Engineer: The target is a Holliday junction resolvase from Bacillota, an enzyme that cuts four-way DNA junctions. The site spans helices, strands and loops, mixing acidic side chains with hydrophobic patches.

Target sequence: MAKSEGQVRSRKQEQRITRSLKEIGMQARTQMASGSLWFAKSDVVSDLFQIEAKTRAKASKTMSIKKEWMDKIGQEAFEEGKLPALAFSFGDSTDYFVLKDQDFLALIEELIELRKRGEQDA

Starting nanobody sequence: QGQLVESGGGLVQPGGSLRLSCADAGDISTALMLAWYRQAPGKERELVARIFLRSVTNYADFVKGRFTISRDNAKSTLYLQMNSLKPEDTAMYYCARRLFGQMNPGDLYWGQGTRVTVSA

Backbone model:
Amino acid sequence: MAKSEGQVRSRKQEQRITRSLKEIGMQARTQMASGSLWFAKSDVVSDLFQIEAKTRAKASKTMSIKKEWMDKIGQEAFEEGKLPALAFSFGDSTDYFVLKDQDFLALIEELIELRKRGEQDA
Amino acid sequence: QGQLVESGGGLVQPGGSLRLSCADAGDISTALMLAWYRQAPGKERELVARIFLRSVTNYADFVKGRFTISRDNAKSTLYLQMNSLKPEDTAMYYCARRLFGQMNPGDLYWGQGTRVTVSA
């Protein structure tokens, strides 16, 4: 089966992210893009996040992030009852995540509350 | 497993207000997501508003600032304050929750619903 270099890179990225989430104990899986798209698009979903993954077709030192990407994943995450995240790489195996500030802070707040609860139970 | 019980529905005129409540005999404070959905006759159930984690709230576009979702953990109660009601808000309203580890819409735990009718 012939696959474009971009499709191979996207699949590797999604698999890497899914594995990383599972390794820390999250439920996670890959989710294929709808059949209405003519090119392959891969998502990663967990109980907490809906993640849209973007990778450069070739290694690069730069990447522009479009607001429309954040708006799209935001709506998809809302519909699925999840937090939105954009994951991107510069064509290598390092992934960077973009979150809204309110969501990032909410995660920190949850961590703080869980630590307080654990100390009270100790 | 606690049961979700909605209340506060009723008949109201356009422009009126209602406050829906959802009591959870379990522990609403441990839910990953709490939400209100609605279903109008002949339509699919749709998300109205949600709270994710402790404080992240989001609303469907059709809400346009008219509704406010909130929770009271001490009372194990989820609320939906609905203002400026319109006839198109007429629907059965459902409380729902999703727990950590549940990934699919089918994993939602639902209440039985409360009816809201908005008519002149």
């Amino acid at each position: 089966m012939a696959k474009s270099e971009g499709q191979v890179r996207s699949r590797k990225q999604e698999q890497r992210i899914t594995r990383s989430l599972k390794e820390i104990g999250m439920q996670a899986r890959t989710q294929m893009a709808s059949g209405s798209l003519w090119f392959a698009k891969s998502d990663v979903v967990s109980d907490l996040f809906q993640i849209e993954a973007k990778t450069r077709a070739k290694a690069s030192k730069t990447m522009s992030i479009k607001k429309e990407w954040m708006d799209k994943i935001g709506q998809e995450a809302f519909e699925e009852g999840k937090l939105p995240a954009l994951a991107f790489s510069f064509g290598d195996s390092t992934d960077y995540f973009v979150l809204k500030d309110q969501d990032f802070l909410a995660l920190i707040e949850e961590l703080i509350e869980l630590r307080k609860r654990g100390e009270q139970d100790a | 497993q606690g049961q979700l019980v909605e209340s506060g529905g009723g008949l109201v005129q356009p422009g009126g207000s209602l406050r829906l409540s959802c009591a959870d005999a379990g522990d609403i404070s441990t839910a990953l997501m709490l939400a209100w959905y609605r279903q109008a006759p002949g339509k699919e159930r749709e998300l109205v508003a949600r709270i994710f984690l402790r404080s992240v709230t989001n609303y469907a576009d059709f809400v346009k600032g008219r509704f406010t979702i909130s929770r009271d953990n001490a009372k194990s109660t989820l609320y939906l304050q609905m203002n400026s009601l319109k006839p198109e808000d007429t629907a059965m309203y459902y409380c729902a929750r999703r727990l950590f580890g549940q990934m699919n819409p089918g994993d939602l735990y639902w209440g039985q619903g409360t009816r809201v009718t908005v008519s002149a």

How does the binder sit?

Analyst: All structures and outcomes here come from computation, with nothing measured experimentally. Numbering runs sequentially along each chain. The binder's CDR2 lies against the target's helices, at F78 and between A106 and E113, while its CDR3 reaches the region around target D47 and K82.

Engineer: What does the binder substitution R98T do?

Analyst: It is expected to reduce affinity. In CDR3, R98 hydrogen-bonds to the target backbone at D47 and G81, and threonine is probably too short to do that. The variant has no reliable pose, so its contacts are unknown. The start stays.

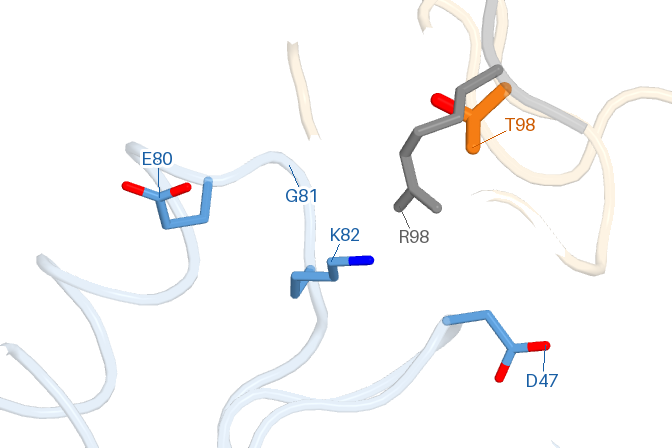
R98T beside target D47, G81 and K82, with the old side chain gray, the new one orange and target residues blue. Each close-up shows one of several predicted models, with close polar atoms joined by dashes; the discussion ignores those that don't recur across predictions.

Engineer: And R98Y/M103T?

Analyst: That scores below the start. Besides removing the arginine, it replaces CDR3's M103, which lies across target Q27 to R29 and V45 to D47 and makes a backbone hydrogen bond to K82. Threonine would likely cover less of that surface, but the pose is uncertain and neither substitution can be blamed alone.

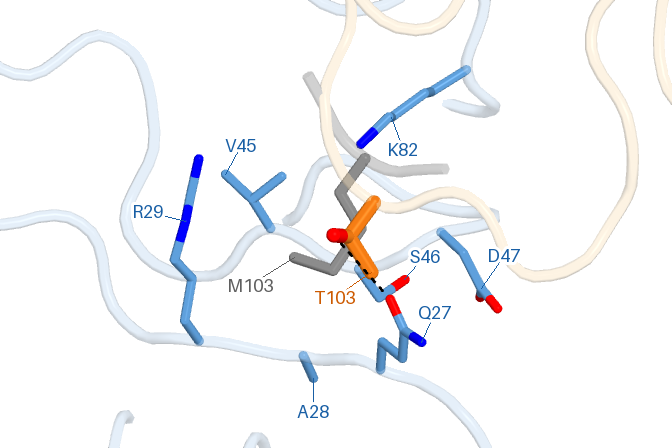
M103T among target Q27 to R29, V45 to D47 and K82.

Engineer: What about L32V in CDR1?

Analyst: Predicted affinity is about unchanged. Leucine rests against target D47, whereas valine meets target L48, and binder M103 loses touch with target V45. Either aliphatic side chain seems acceptable, and L32 is retained.

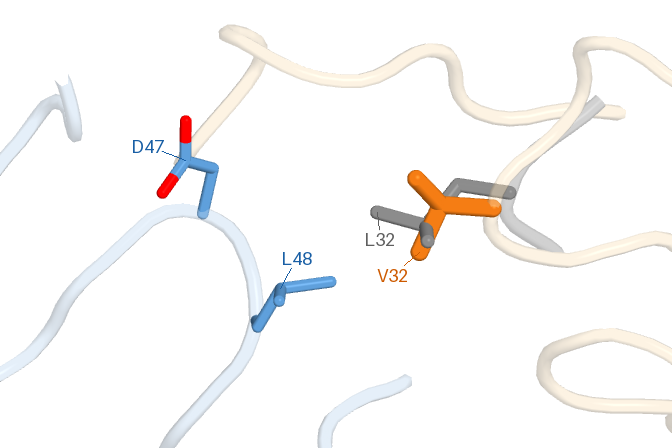
L32V next to target D47 and L48.

Engineer: How does L53W fare in CDR2?

Analyst: It scores below the start and is dropped. Leucine fits against the target's helical A106 and L107. Tryptophan may be too bulky for that hydrophobic patch, though there is no dependable pose to confirm it.

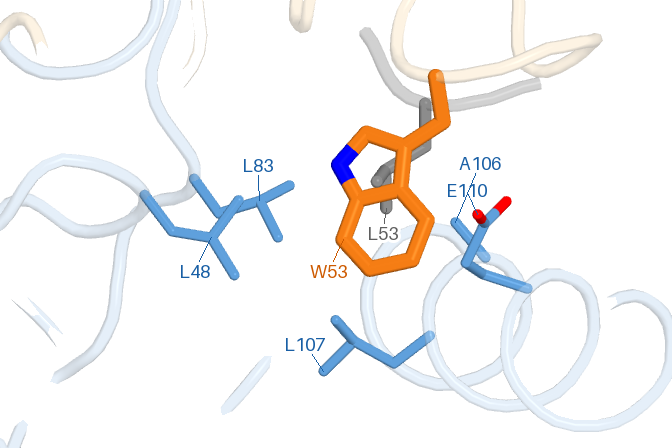
L53W with target L48, L83, A106, L107 and E110.

Engineer: Suppose CDR2 takes R54N/N58M.

Analyst: Affinity is expected to fall. Binder R54 forms a salt bridge with target E110 and leans on E113, while binder N58 touches target F78. Losing a positive charge beside an acidic helix is a plausible cost, but the variant cannot be placed reliably, and the methionine may contribute.

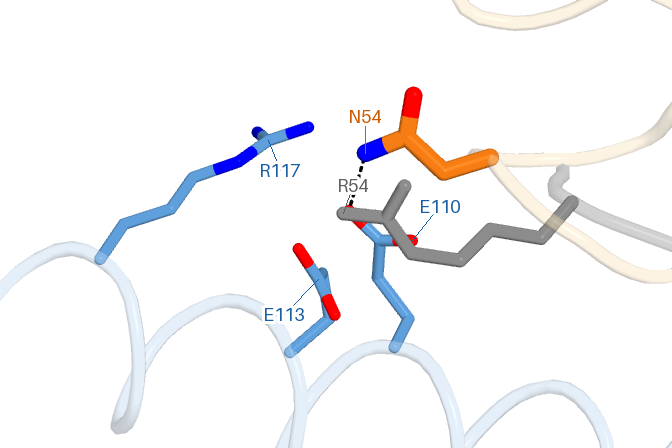
R54N facing target E110, E113 and R117.

Engineer: And R54N/R98Y?

Analyst: This also scores below the start, which remains the best design so far. The new contacts are unresolved. The variant removes both the arginine that pairs with target E110 and the one that bonds to the target's loop backbone, so either loss could matter.

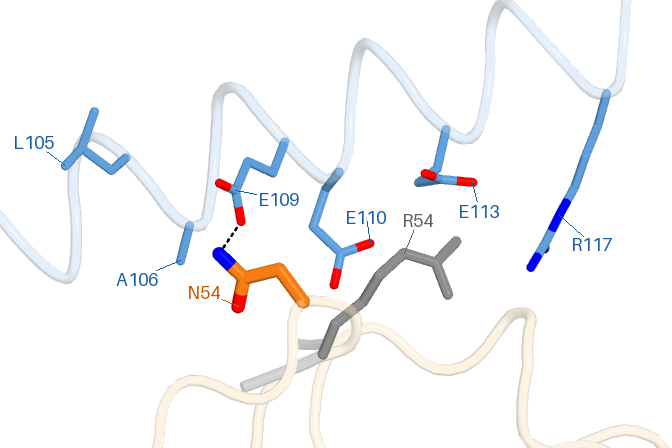
R54N alongside target E109, E110, E113 and R117.

Engineer: What happens with V56N/N104D?

Analyst: The pair is expected to enhance affinity. In CDR2, V56 only grazes the target, whereas asparagine hydrogen-bonds to target D103 and the backbone of Q102, and rests on A106. In CDR3, N104 hardly reaches target R29, but aspartate forms a salt bridge with it. Both seem to suit their polar neighbours, though their contributions cannot be separated. Both are carried forward.

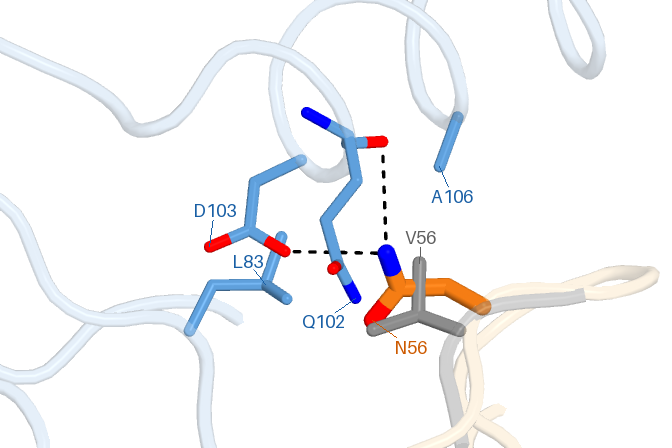
V56N near target L83, Q102, D103 and A106.

Engineer: On that background, what does T57S/N58P do?

Analyst: It scores below the best design so far. The backbone of binder T57 hydrogen-bonds to target Q102, and binder N58 lies against target F78. Proline restricts the backbone and lacks an amide hydrogen, so it might distort this part of CDR2. With two substitutions and no trustworthy pose, that is only an inference.

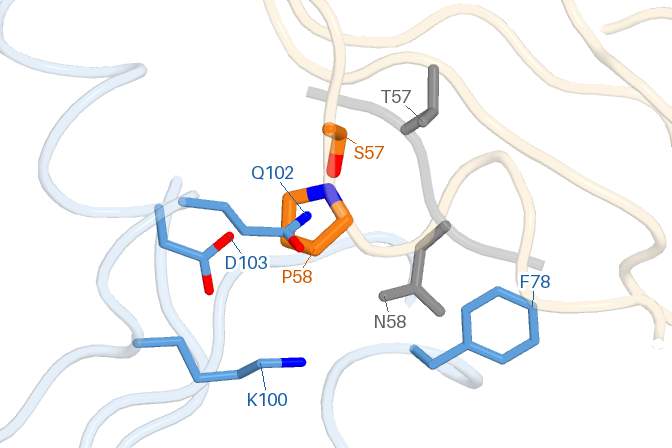
T57S/N58P laid onto the earlier design's pose, with target F78, K100, Q102 and D103.

Engineer: How about R54N/S55N?

Analyst: A large reduction in affinity is expected, so it is set aside. Binder R54 pairs with target E110 and lies along E109 and E113, while binder S55 hydrogen-bonds to E109. The variant's placement is unclear, but changing both neighbours probably loosens CDR2's hold on these glutamates.

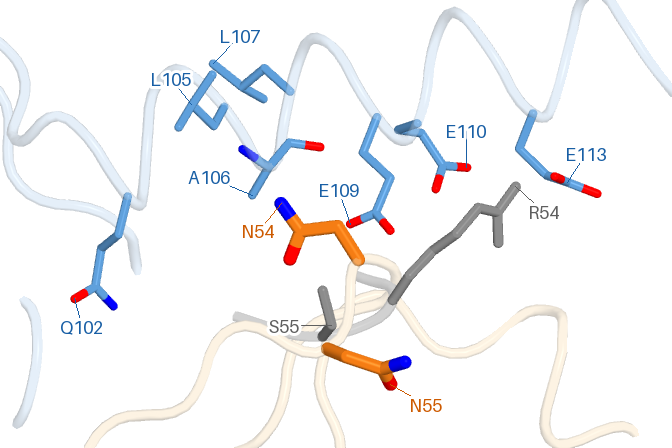
R54N/S55N superimposed on the earlier design's pose, by target E109, E110 and E113.

Engineer: What comes of R50T/F100H?

Analyst: It scores above the best design so far and takes its place. In CDR2, R50 touches target F78, while threonine has no consistent partner. In CDR3, F100 only brushes target D47 and L48, whereas histidine hydrogen-bonds to D47 and the backbone of G25, and sits against M26. A ring with polar nitrogens may suit that spot, although R50T could also contribute.

Elsewhere, binder N56 shifts its bond from the backbone of target Q102 to its side chain. Binder R98 gains a bond to the backbone of target E80, but also comes near the like charge of K82.

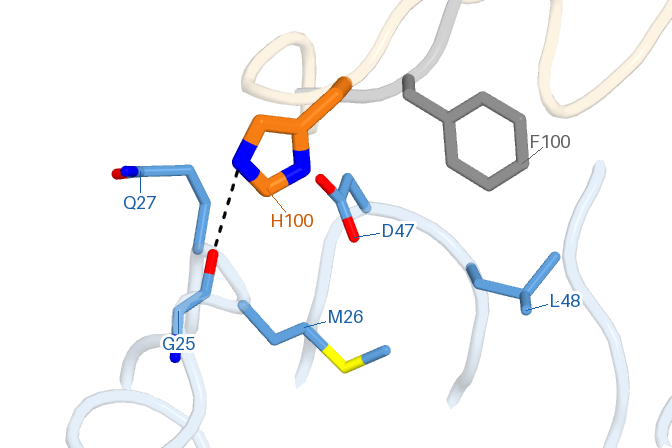
F100H with target G25, M26, Q27, D47 and L48.

Engineer: What is the effect of N56W?

Analyst: It scores far below the best design so far, so N56 stays. Tryptophan still bonds to target D103 and touches A106, but merely rests against Q102, where asparagine makes a hydrogen bond. Binder F52, L53 and R54 also lose contact with target L48, A106 and E109, respectively. The large ring seems to unsettle CDR2, at a cost that a new bond from R54's backbone to target E110 does not offset.

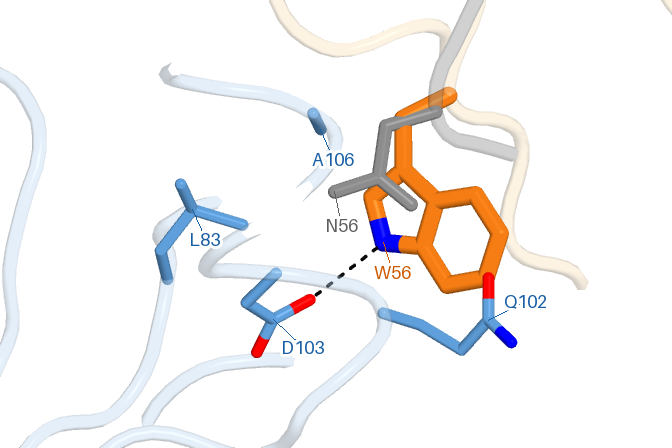
N56W beside target L83, Q102, D103 and A106.

Engineer: And Y59K?

Analyst: It scores about level and is not adopted. Tyrosine and lysine alike only skim target F78, which suggests that this CDR2 position is peripheral.

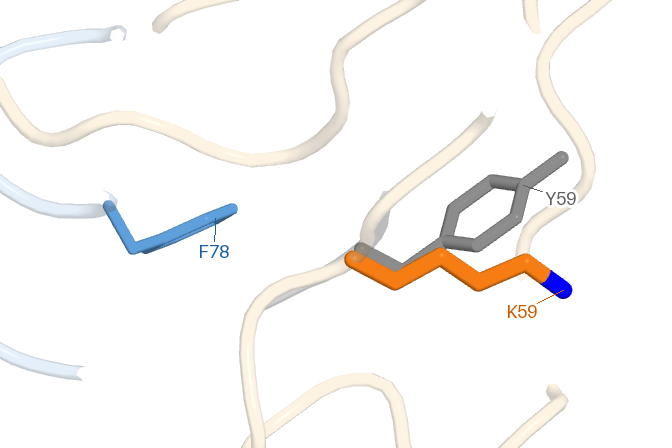
Y59K near target F78.

Engineer: Where does G101Q in CDR3 land?

Analyst: Affinity is expected to stay much the same. Glutamine keeps the backbone hydrogen bond to target D47, lies against Q27 and bonds to the backbone of G25 and Q27. However, binder H100 loses its bond to target G25, binder R98 its bond to target E80, and binder L53 its contact with target L107. The gains and losses may cancel, and glycine stays.

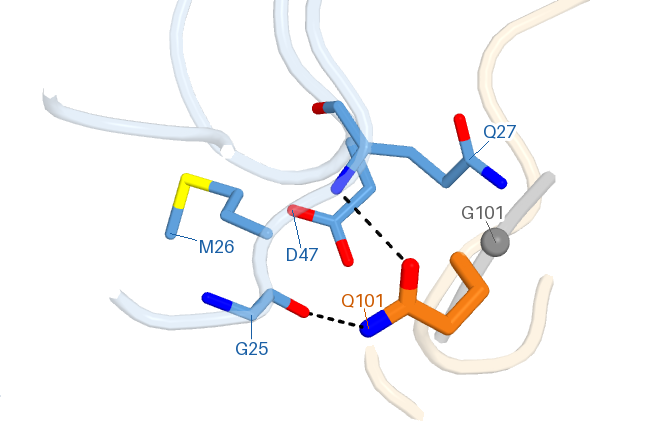
G101Q with target G25, M26, Q27 and D47.

Engineer: What about R98N?

Analyst: That is expected to reduce affinity. Arginine lies along target D47 and K82 and bonds to the backbone of E80 and G81, whereas asparagine bonds only to the backbone of D47. Taken with the threonine and tyrosine variants, this suggests that arginine's reach and hydrogen-bond donors matter, even with target K82 nearby. R98 is kept.

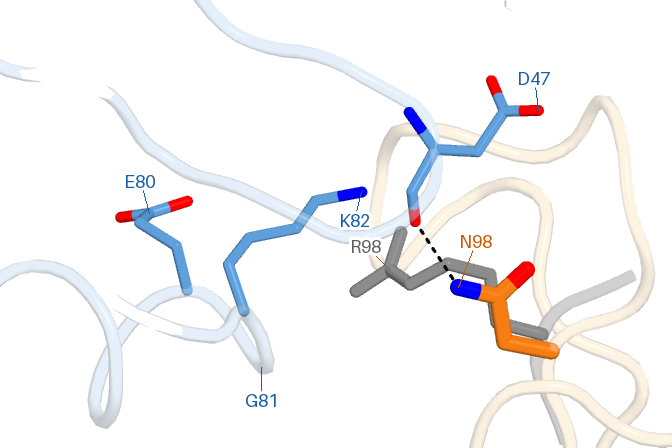
R98N among target D47, E80, G81 and K82.

Engineer: What does R54P/M103P do?

Analyst: It scores far below the best design so far and is dropped. Binder R54 supplies the salt bridge to target E110, despite sitting near the positive charge of target R117. Binder M103 covers target Q27 to R29, S46 and D47, and its backbone hydrogen-bonds to K82. Proline offers neither arginine's charge nor methionine's length, and it may bend both loops out of shape. No reliable pose emerges, and the cost cannot be divided between the two substitutions.

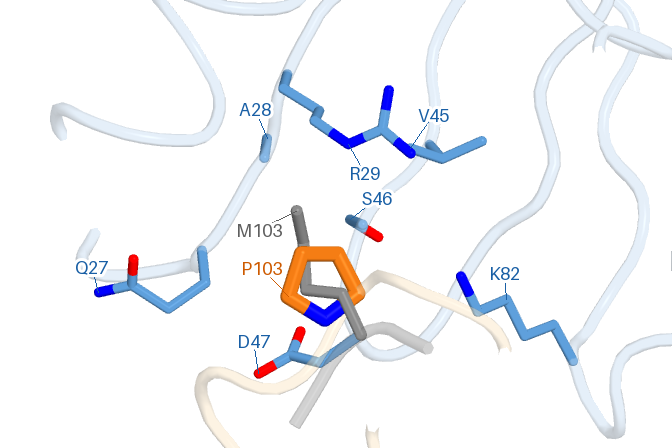
M103P with target Q27 to R29, V45 to D47 and K82.

Engineer: How does F52I in CDR2 compare?

Analyst: It scores above the best design so far and is adopted. Phenylalanine touches target L48, G81, K82 and L83, and isoleucine keeps only K82 and L83. Meanwhile, binder L53 gains contact with target L48 and E110, and binder N56 regains its bond to the backbone of target Q102. The smaller side chain may let its neighbours settle closer.

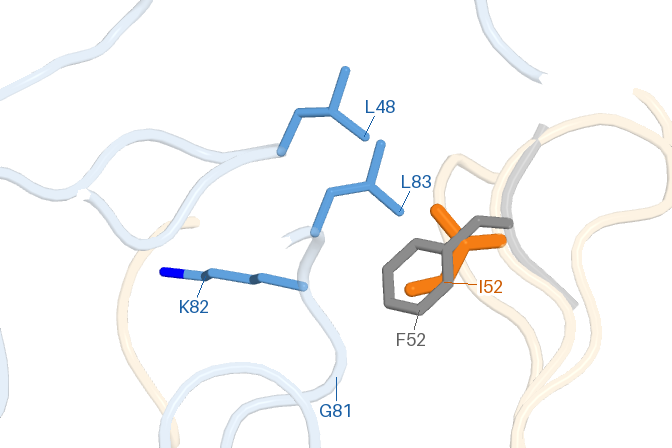
F52I beside target L48, G81, K82 and L83.

Engineer: Which design comes out best overall?

Analyst: The one carrying R50T/F52I/V56N/F100H/N104D. It scores far above the start, and its interface is predicted with moderate confidence.

Final nanobody sequence: QGQLVESGGGLVQPGGSLRLSCADAGDISTALMLAWYRQAPGKERELVATIILRSNTNYADFVKGRFTISRDNAKSTLYLQMNSLKPEDTAMYYCARRLHGQMDPGDLYWGQGTRVTVSA

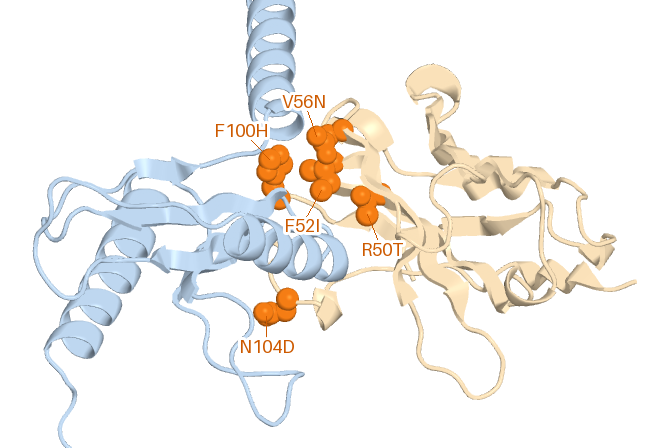
The whole final complex, with the target pale blue, the binder pale orange and the side chains that differ from the start as orange spheres.

Engineer: So what does this target want from a binder?

Analyst: The predictions favor an interface carried by CDR2 and CDR3. In CDR2, they favor medium-sized aliphatic side chains at 52 and 53, against target L48, L83, A106 and L107. Next to these, arginine at 54 pairs with target E110, serine at 55 bonds to target E109, and a compact asparagine at 56 bonds to target Q102 and D103. Binder N58 rests on target F78.

In CDR3, they favor a long arginine at 98 to reach the target's loop backbone, a flexible methionine at 103 to lie across its strands, and aspartate at 104 opposite target R29. Histidine at 100 is favored together with threonine at 50, but neither shows a steady contact in the final model, so the reason remains open. The evidence for positions 54, 55, 58, 103 and 104 likewise comes only from paired substitutions.

The predictions weigh against tryptophan at 53 or 56 and shorter side chains at 98, as well as the pairs that remove R54 or put proline into these loops. Positions 32, 59 and 101 tolerate the substitutions tried, with little change in predicted affinity.